Nanobody substitutions at a surface of heptosyltransferase I

Heptosyltransferase I is a bacterial enzyme that helps build the core of lipopolysaccharide. The site considered here combines helices, strands and loops, and the binder is a 126-residue nanobody. Every effect on binding described below comes from scoring computed structures of the interface, not from experiment.

Target sequence: MLGPLGIKISAEQILNKKPFLFFNNENPQIYDFLHNDRKNIVLVVGSSWDSKNYPADKFVKIALALQQNCLVVWGSEQEREKADWMSAQSGNIQVMPRLDLNSLKALIARADLLIGNDSGPTHMAWALNRPSITIFGPTPIRMAYQTSINKVVKSSSIVNPYKLNRQDDSIKDIDENEVIELAKTLLHE

Starting nanobody: EVQLLESGGGLVQAGDSLRLSCAASGRTVVIKIVGWFRQAPGKEREFVAAIRLFNGYTYYADSVKGRFTISRDNAKNTVYLQMNSLKPEDTAIYYCAAIVRYYFDDVDDESNYDYWGQGTQVTVSS

Computed backbone of the complex, before any changes:
Amino acid sequence: MLGPLGIKISAEQILNKKPFLFFNNENPQIYDFLHNDRKNIVLVVGSSWDSKNYPADKFVKIALALQQNCLVVWGSEQEREKADWMSAQSGNIQVMPRLDLNSLKALIARADLLIGNDSGPTHMAWALNRPSITIFGPTPIRMAYQTSINKVVKSSSIVNPYKLNRQDDSIKDIDENEVIELAKTLLHE
Amino acid sequence: EVQLLESGGGLVQAGDSLRLSCAASGRTVVIKIVGWFRQAPGKEREFVAAIRLFNGYTYYADSVKGRFTISRDNAKNTVYLQMNSLKPEDTAIYYCAAIVRYYFDDVDDESNYDYWGQGTQVTVSS
């Protein structure tokens, strides 16, 4: 994440940063989906590779266990189909409309927690000072800044950052109870 | 698989109130939105109100804003339409309908509703 850009960020800057992503003119429809009396949790179900994707059925188990307002974001048609399937399993799982970057930032800024794959939307939580859980399989966890509110859950596979294995499906083996318990801690449940 | 049953219709005077109910049964499908539509004699069916069941967010046609209130009782699987300050122009058959999918944004578009009740008559005399 930092190496290709040549940017160095100190440990002090990571721990004490201010929110630095901004948005305006967002799609006002996003606010129709928020819940006033429950936590709003964004689920990031897609990524650049299939093997980076935590299974949809396990996301559903997480949503059912937490019983909060779960808001699924998606980018591709395949991701939308998975989101629709998840939403059909429970009333507390909502599928967001397709969001541009500005609207996505606005949604994340209002979220109490993000749970998702190693992908851009999940990492935006750090930039917006929102709690998050990033779920890792075949990619190195150094892609995420870990803080007191930005946590990772990694499969047991060994990752060679210089020779990534796109067929490493170990993310599918991550027990959803591990994610559920961490989420409860971050939501101060 | 979902059955919707409207009730509460009837004959009233202008200025009166009525409360319509929409009870859902036989559910093997998760309902996300319940809407009310109405059809007056000789006219096309038109949107009245809708509610998102999980968070309670509501939508109203301009013609009923401030007079009608849509609400839900999730424990009873029932949605209500409280109709106050009724006018002869509100005379219609009122239908409840349900959306089970989320990728359509237009809650006022009847083509997005997957399940429909049989309707209940509301008649407002002058």

Numbering is sequential along each chain rather than by an antibody scheme. All substitutions are in the binder, and each mutant is made from and compared with the reference, the best design so far.

What does K32W/Y103L do? In CDR1, K32 hydrogen-bonds to the target's S87 side chain and the backbone of S87, S90 and I93, while Y103 in CDR3 rests against target R80. The mutant scores far below the reference and cannot be placed reliably. Losing lysine's hydrogen bonds is a plausible cause, although either substitution could be responsible.

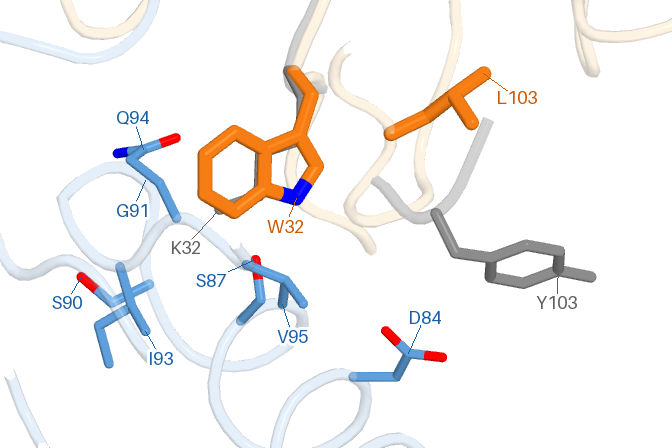
K32W/Y103L overlaid on the earlier pose near target S87, S90 and I93, with old side chains gray, new ones orange and target residues blue. Only one of the repeated predictions is pictured each time, with dashes for its possible hydrogen bonds; some don't hold up in repeat predictions, and the text doesn't count them.

How does F54Y/Y102I fare? F54 in CDR2 lies against target H35, R38, N69, G91 and N92, its backbone hydrogen-bonded to H35, and Y102 in CDR3 touches target V95. Computed binding goes down sharply, leaving no dependable pose. The added hydroxyl may fit poorly, or the lost ring at 102 may matter.

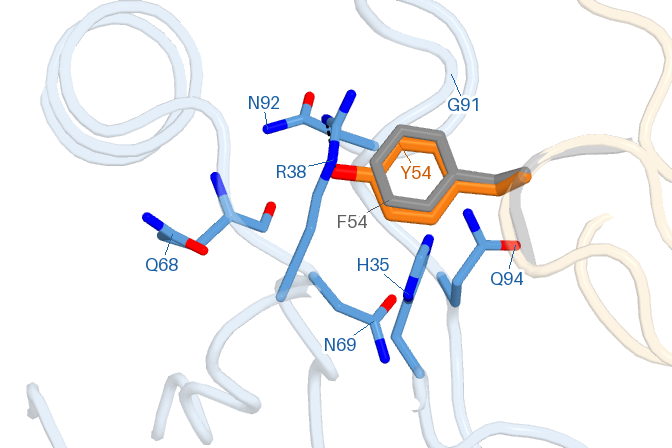
F54Y among target H35, R38, N69 and N92.

What follows from Y59K, given that this CDR2 tyrosine touches and hydrogen-bonds to target D32? The change is computed to be strongly unfavorable, and the binding geometry is uncertain. Lysine could in principle pair with aspartate, so tyrosine's shape or reach probably matters more here than charge.

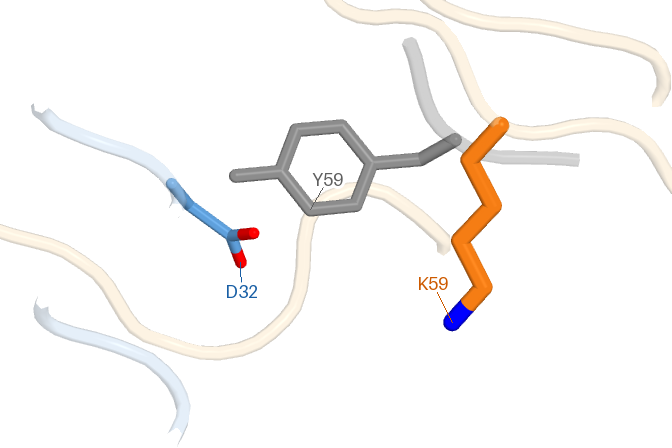
Y59K beside target D32.

How does F54T affect a position whose ring lies among target H35, R38 and N69? The mutant underperforms badly in silico, with no trustworthy pose. Threonine is small and polar, and likely cannot cover the surface that phenylalanine spans.

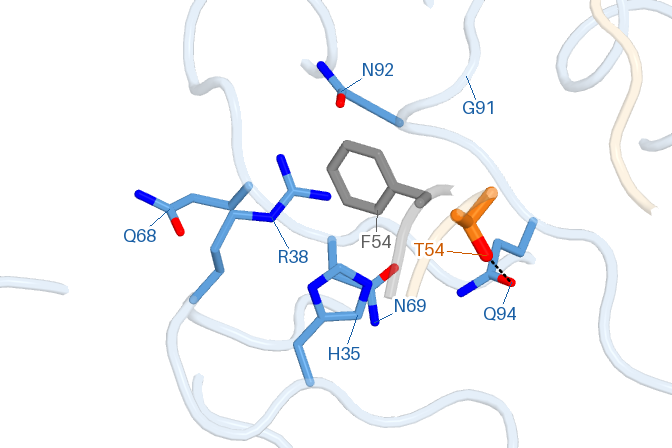
F54T with target H35, R38, N69 and G91.

What about F54V/Y103D, which replaces that same ring and the tyrosine against target R80? It is far inferior by the score, and its contacts cannot be assigned with confidence. Valine may be too short despite being nonpolar, and an acid offered to R80 does not rescue the pair.

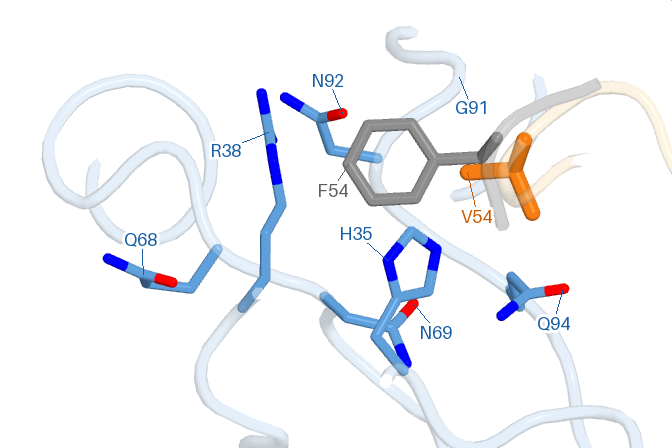
F54V with target H35, R38, G91 and N92.

What is the effect of N55F/Y57W in CDR2? N55 hydrogen-bonds to the target backbone at D32 and L34 and touches H35, while Y57 contacts and hydrogen-bonds to target D32. Computed binding drops steeply, and no convincing pose emerges. The substitutions remove an amide and a hydroxyl while adding bulk, any of which could upset this polar patch.

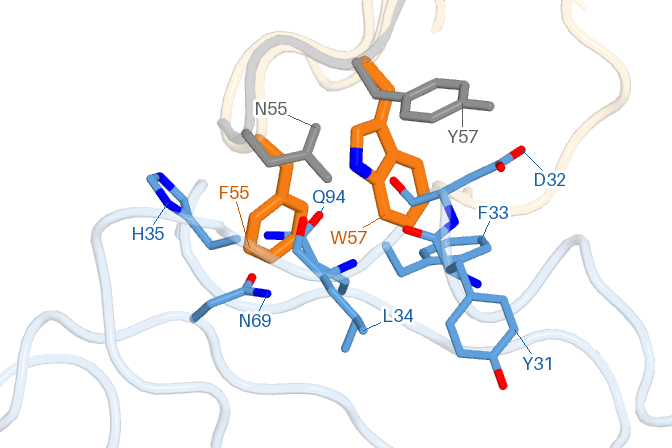
N55F/Y57W overlaid on the earlier pose near target D32, L34 and H35.

How does V30G score, when this CDR1 valine leans on target S90? It scores far below the reference. Glycine makes no lasting contact with the target, and its flexibility may also loosen the loop that presents the binder's K32.

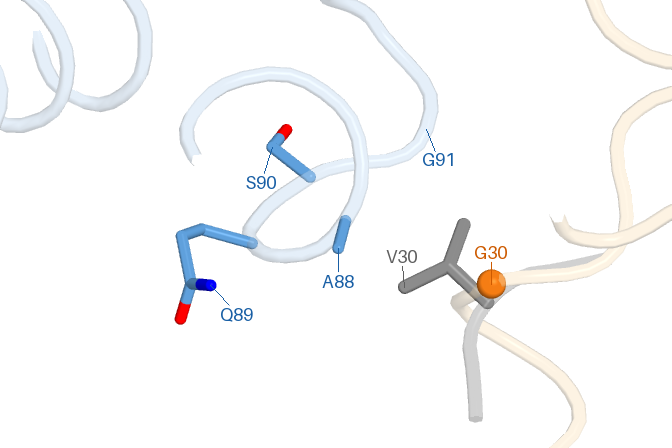
V30G near target A88, Q89, S90 and G91.

What happens with Y102L, at the tyrosine touching target V95? The substitution is computed to be highly unfavorable, and the binder's placement becomes doubtful. Hydrophobicity alone apparently does not replace what tyrosine supplies in this loop.

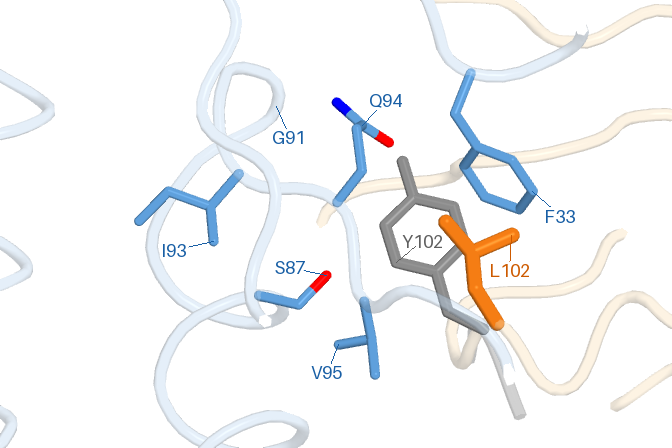
Y102L near target F33, Q94 and V95.

Where does K32L/Y57H land, given K32's hydrogen bonds around target S87 and Y57's to target D32? It falls far below the reference in score, without a credible pose. Leucine's side chain cannot donate hydrogen bonds, which is a likely cost, but histidine's share is unknown.

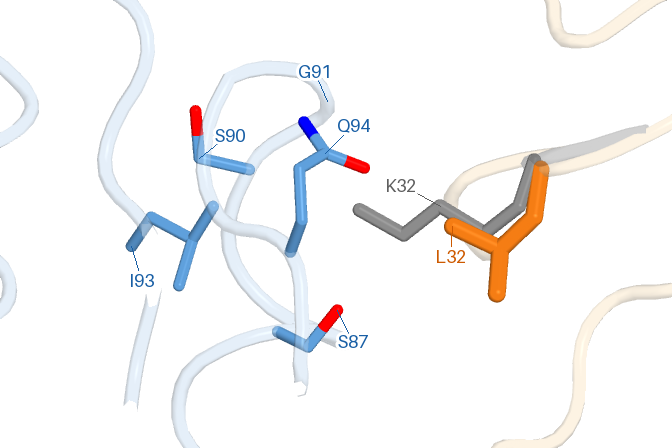
K32L overlaid on the earlier pose near target S87, S90 and I93.

What does D105G do to a CDR3 position that has no persistent target contact? Computed binding goes up, and this mutant becomes the reference. Glycine has no persistent contact either, so contacts do not explain the gain. Removing a charge or freeing the backbone may help the loop settle.

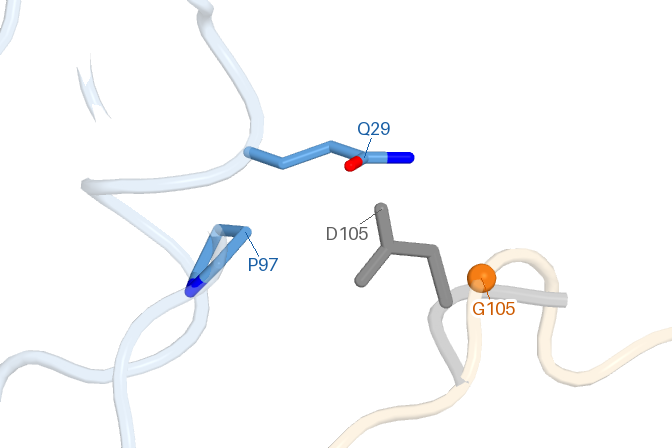
D105G with target Q29 and P97.

How does Y102M perform, now that the tyrosine touches both R80 and V95 of the target? It greatly underperforms in silico and yields no reliable pose. Like leucine, methionine may be a poor stand-in for a flat ring against these residues.

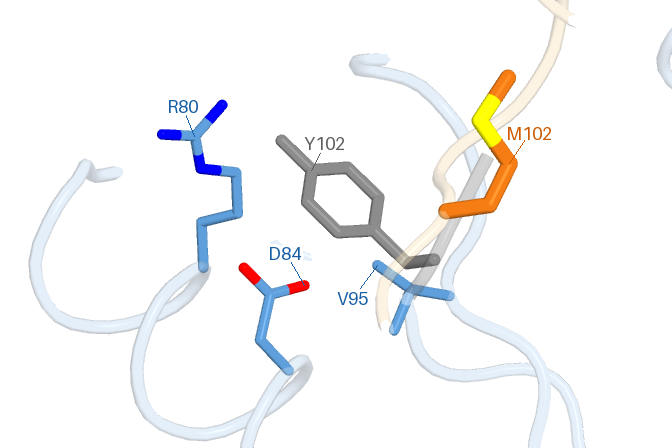
Y102M near target R80, D84 and V95.

What comes of Y102A/F104W? Y102 lies against target R80 and V95, whereas its CDR3 neighbor F104 has no stable target contact. The mutant is far superior by the score and becomes the reference, retaining D105G. A102 still touches V95. W104 packs against target F33, R80, V95, M96 and P97, hydrogen-bonds to the V95 backbone, and uses its own backbone to bond to Q29. The broad indole suits this largely nonpolar patch, and alanine may make room for it, but neither substitution is tested alone.

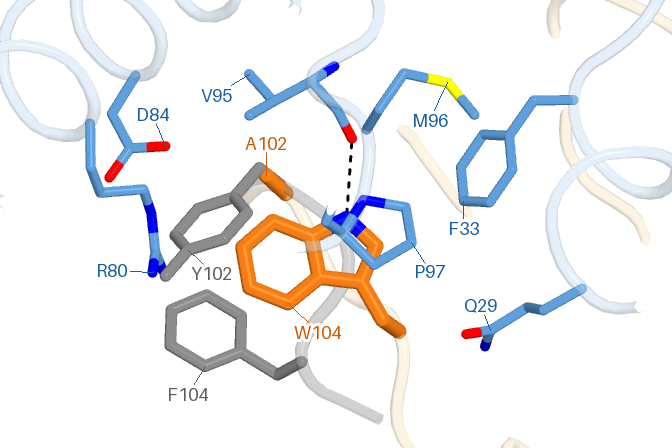
Y102A/F104W among target Q29, F33, R80, V95, M96 and P97.

What does F54Y/Y59F do? It adds a hydroxyl to the ring among target H35, R38, Q68 and N69, and removes the one bonded to target D32. Computed binding goes far down, and the pose is unresolved. Both mutants containing F54Y score poorly, which suggests that its hydroxyl is unwelcome, though losing the bond to D32 could also explain this result.

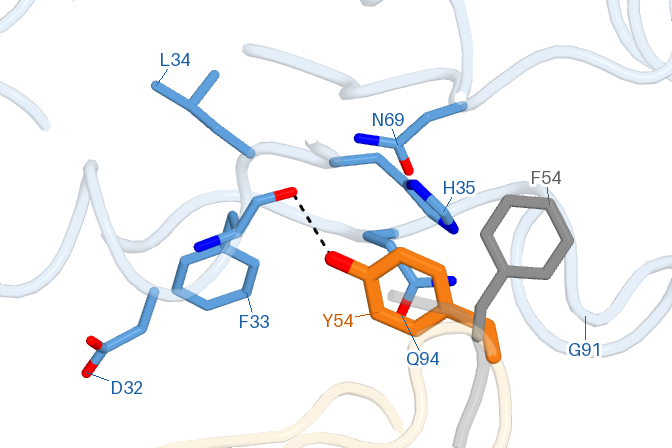
F54Y near target H35, N69 and G91.

How does I33L/Y57K compare? I33 in CDR1 makes no sustained target contact, while Y57 touches and hydrogen-bonds to target D32. The mutant outperforms the reference in silico, and both substitutions are carried forward. K57 lies against D32 and forms a salt bridge with it, while L33 gains no sustained contact. Charge pairing is the likelier explanation, although leucine could help indirectly.

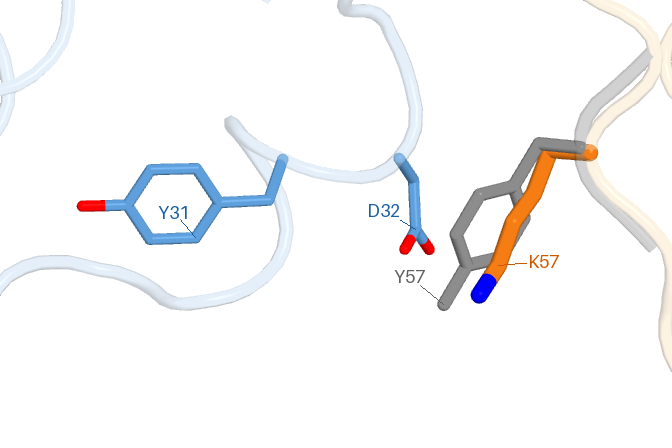
Y57K beside target Y31 and D32.

What results from N55D, where the asparagine hydrogen-bonds to the target backbone at D32 and L34? The mutant scores far below the reference. The binder adopts a different pose, in which D55 holds no consistent contact. Aspartate lacks the amide's hydrogen-bond donor and may be repelled by backbone carbonyls and by D32.

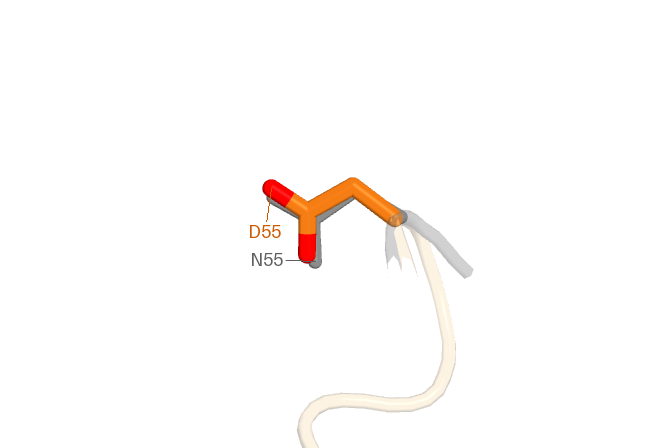
N55D, with the earlier binder overlaid on the mutant's pose and no target residues drawn.

What is the effect of K32H/Y59W, given K32's bonds to target S87, S90 and I93 and Y59's to target D32? The pair is computed to be unfavorable, so the reference stands. H32 still touches S87 but hydrogen-bonds only to its backbone, and W59 touches D32 without a hydrogen bond. The binder's W104 also loses its bond to the target's V95 backbone. These rings seem to preserve some packing at the expense of polar contacts, though their separate costs are unknown.

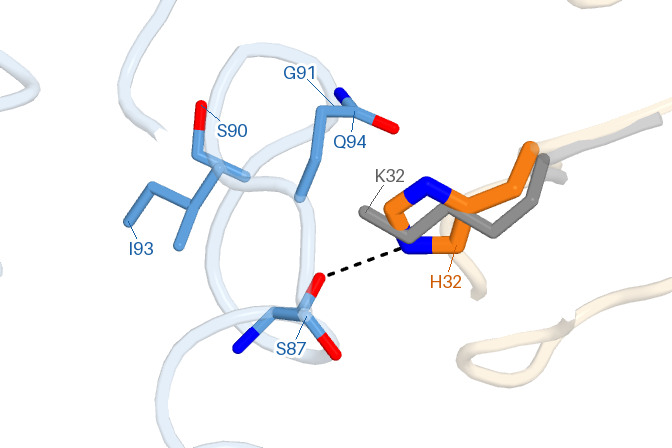
K32H near target S87, S90 and I93.

The best design overall is I33L/Y57K/Y102A/F104W/D105G, which scores far above the start and has a confidently predicted interface.

Its sequence: EVQLLESGGGLVQAGDSLRLSCAASGRTVVIKLVGWFRQAPGKEREFVAAIRLFNGKTYYADSVKGRFTISRDNAKNTVYLQMNSLKPEDTAIYYCAAIVRAYWGDVDDESNYDYWGQGTQVTVSS

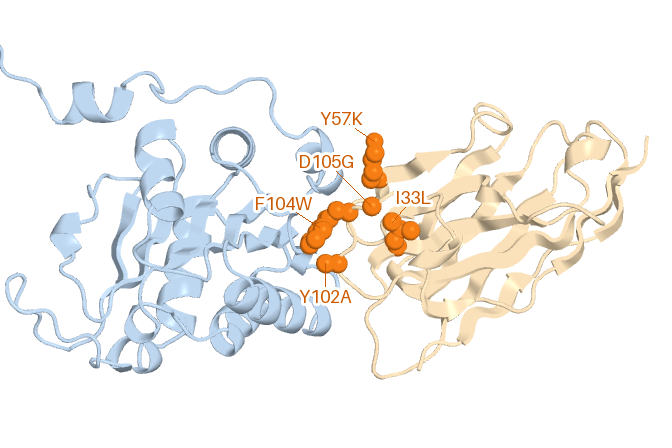
The final complex, with the target pale blue, the binder pale orange and side chains that differ from the start as orange spheres.

The predictions favor a binder that pairs well-placed hydrogen-bond donors with aromatic packing. In CDR1, that means valine at 30 against target S90 and lysine at 32 reaching the backbone of target S87, S90 and I93. In CDR2, it means phenylalanine at 54 among target H35, R38 and N69, and a neutral amide at 55 for the target backbone. Target D32 is best served by lysine at 57, tested only alongside L33, and tyrosine at 59. In CDR3, the favored arrangement is tryptophan at 104 on the target patch around F33, V95 and P97, accompanied by alanine at 102 and glycine at 105.

The predictions argue against glycine at 30, a small side chain at 54, an acid at 55, lysine at 59, and leucine or methionine at 102 while 104 remains phenylalanine. Replacing K32 also looks risky, although that evidence comes entirely from paired substitutions.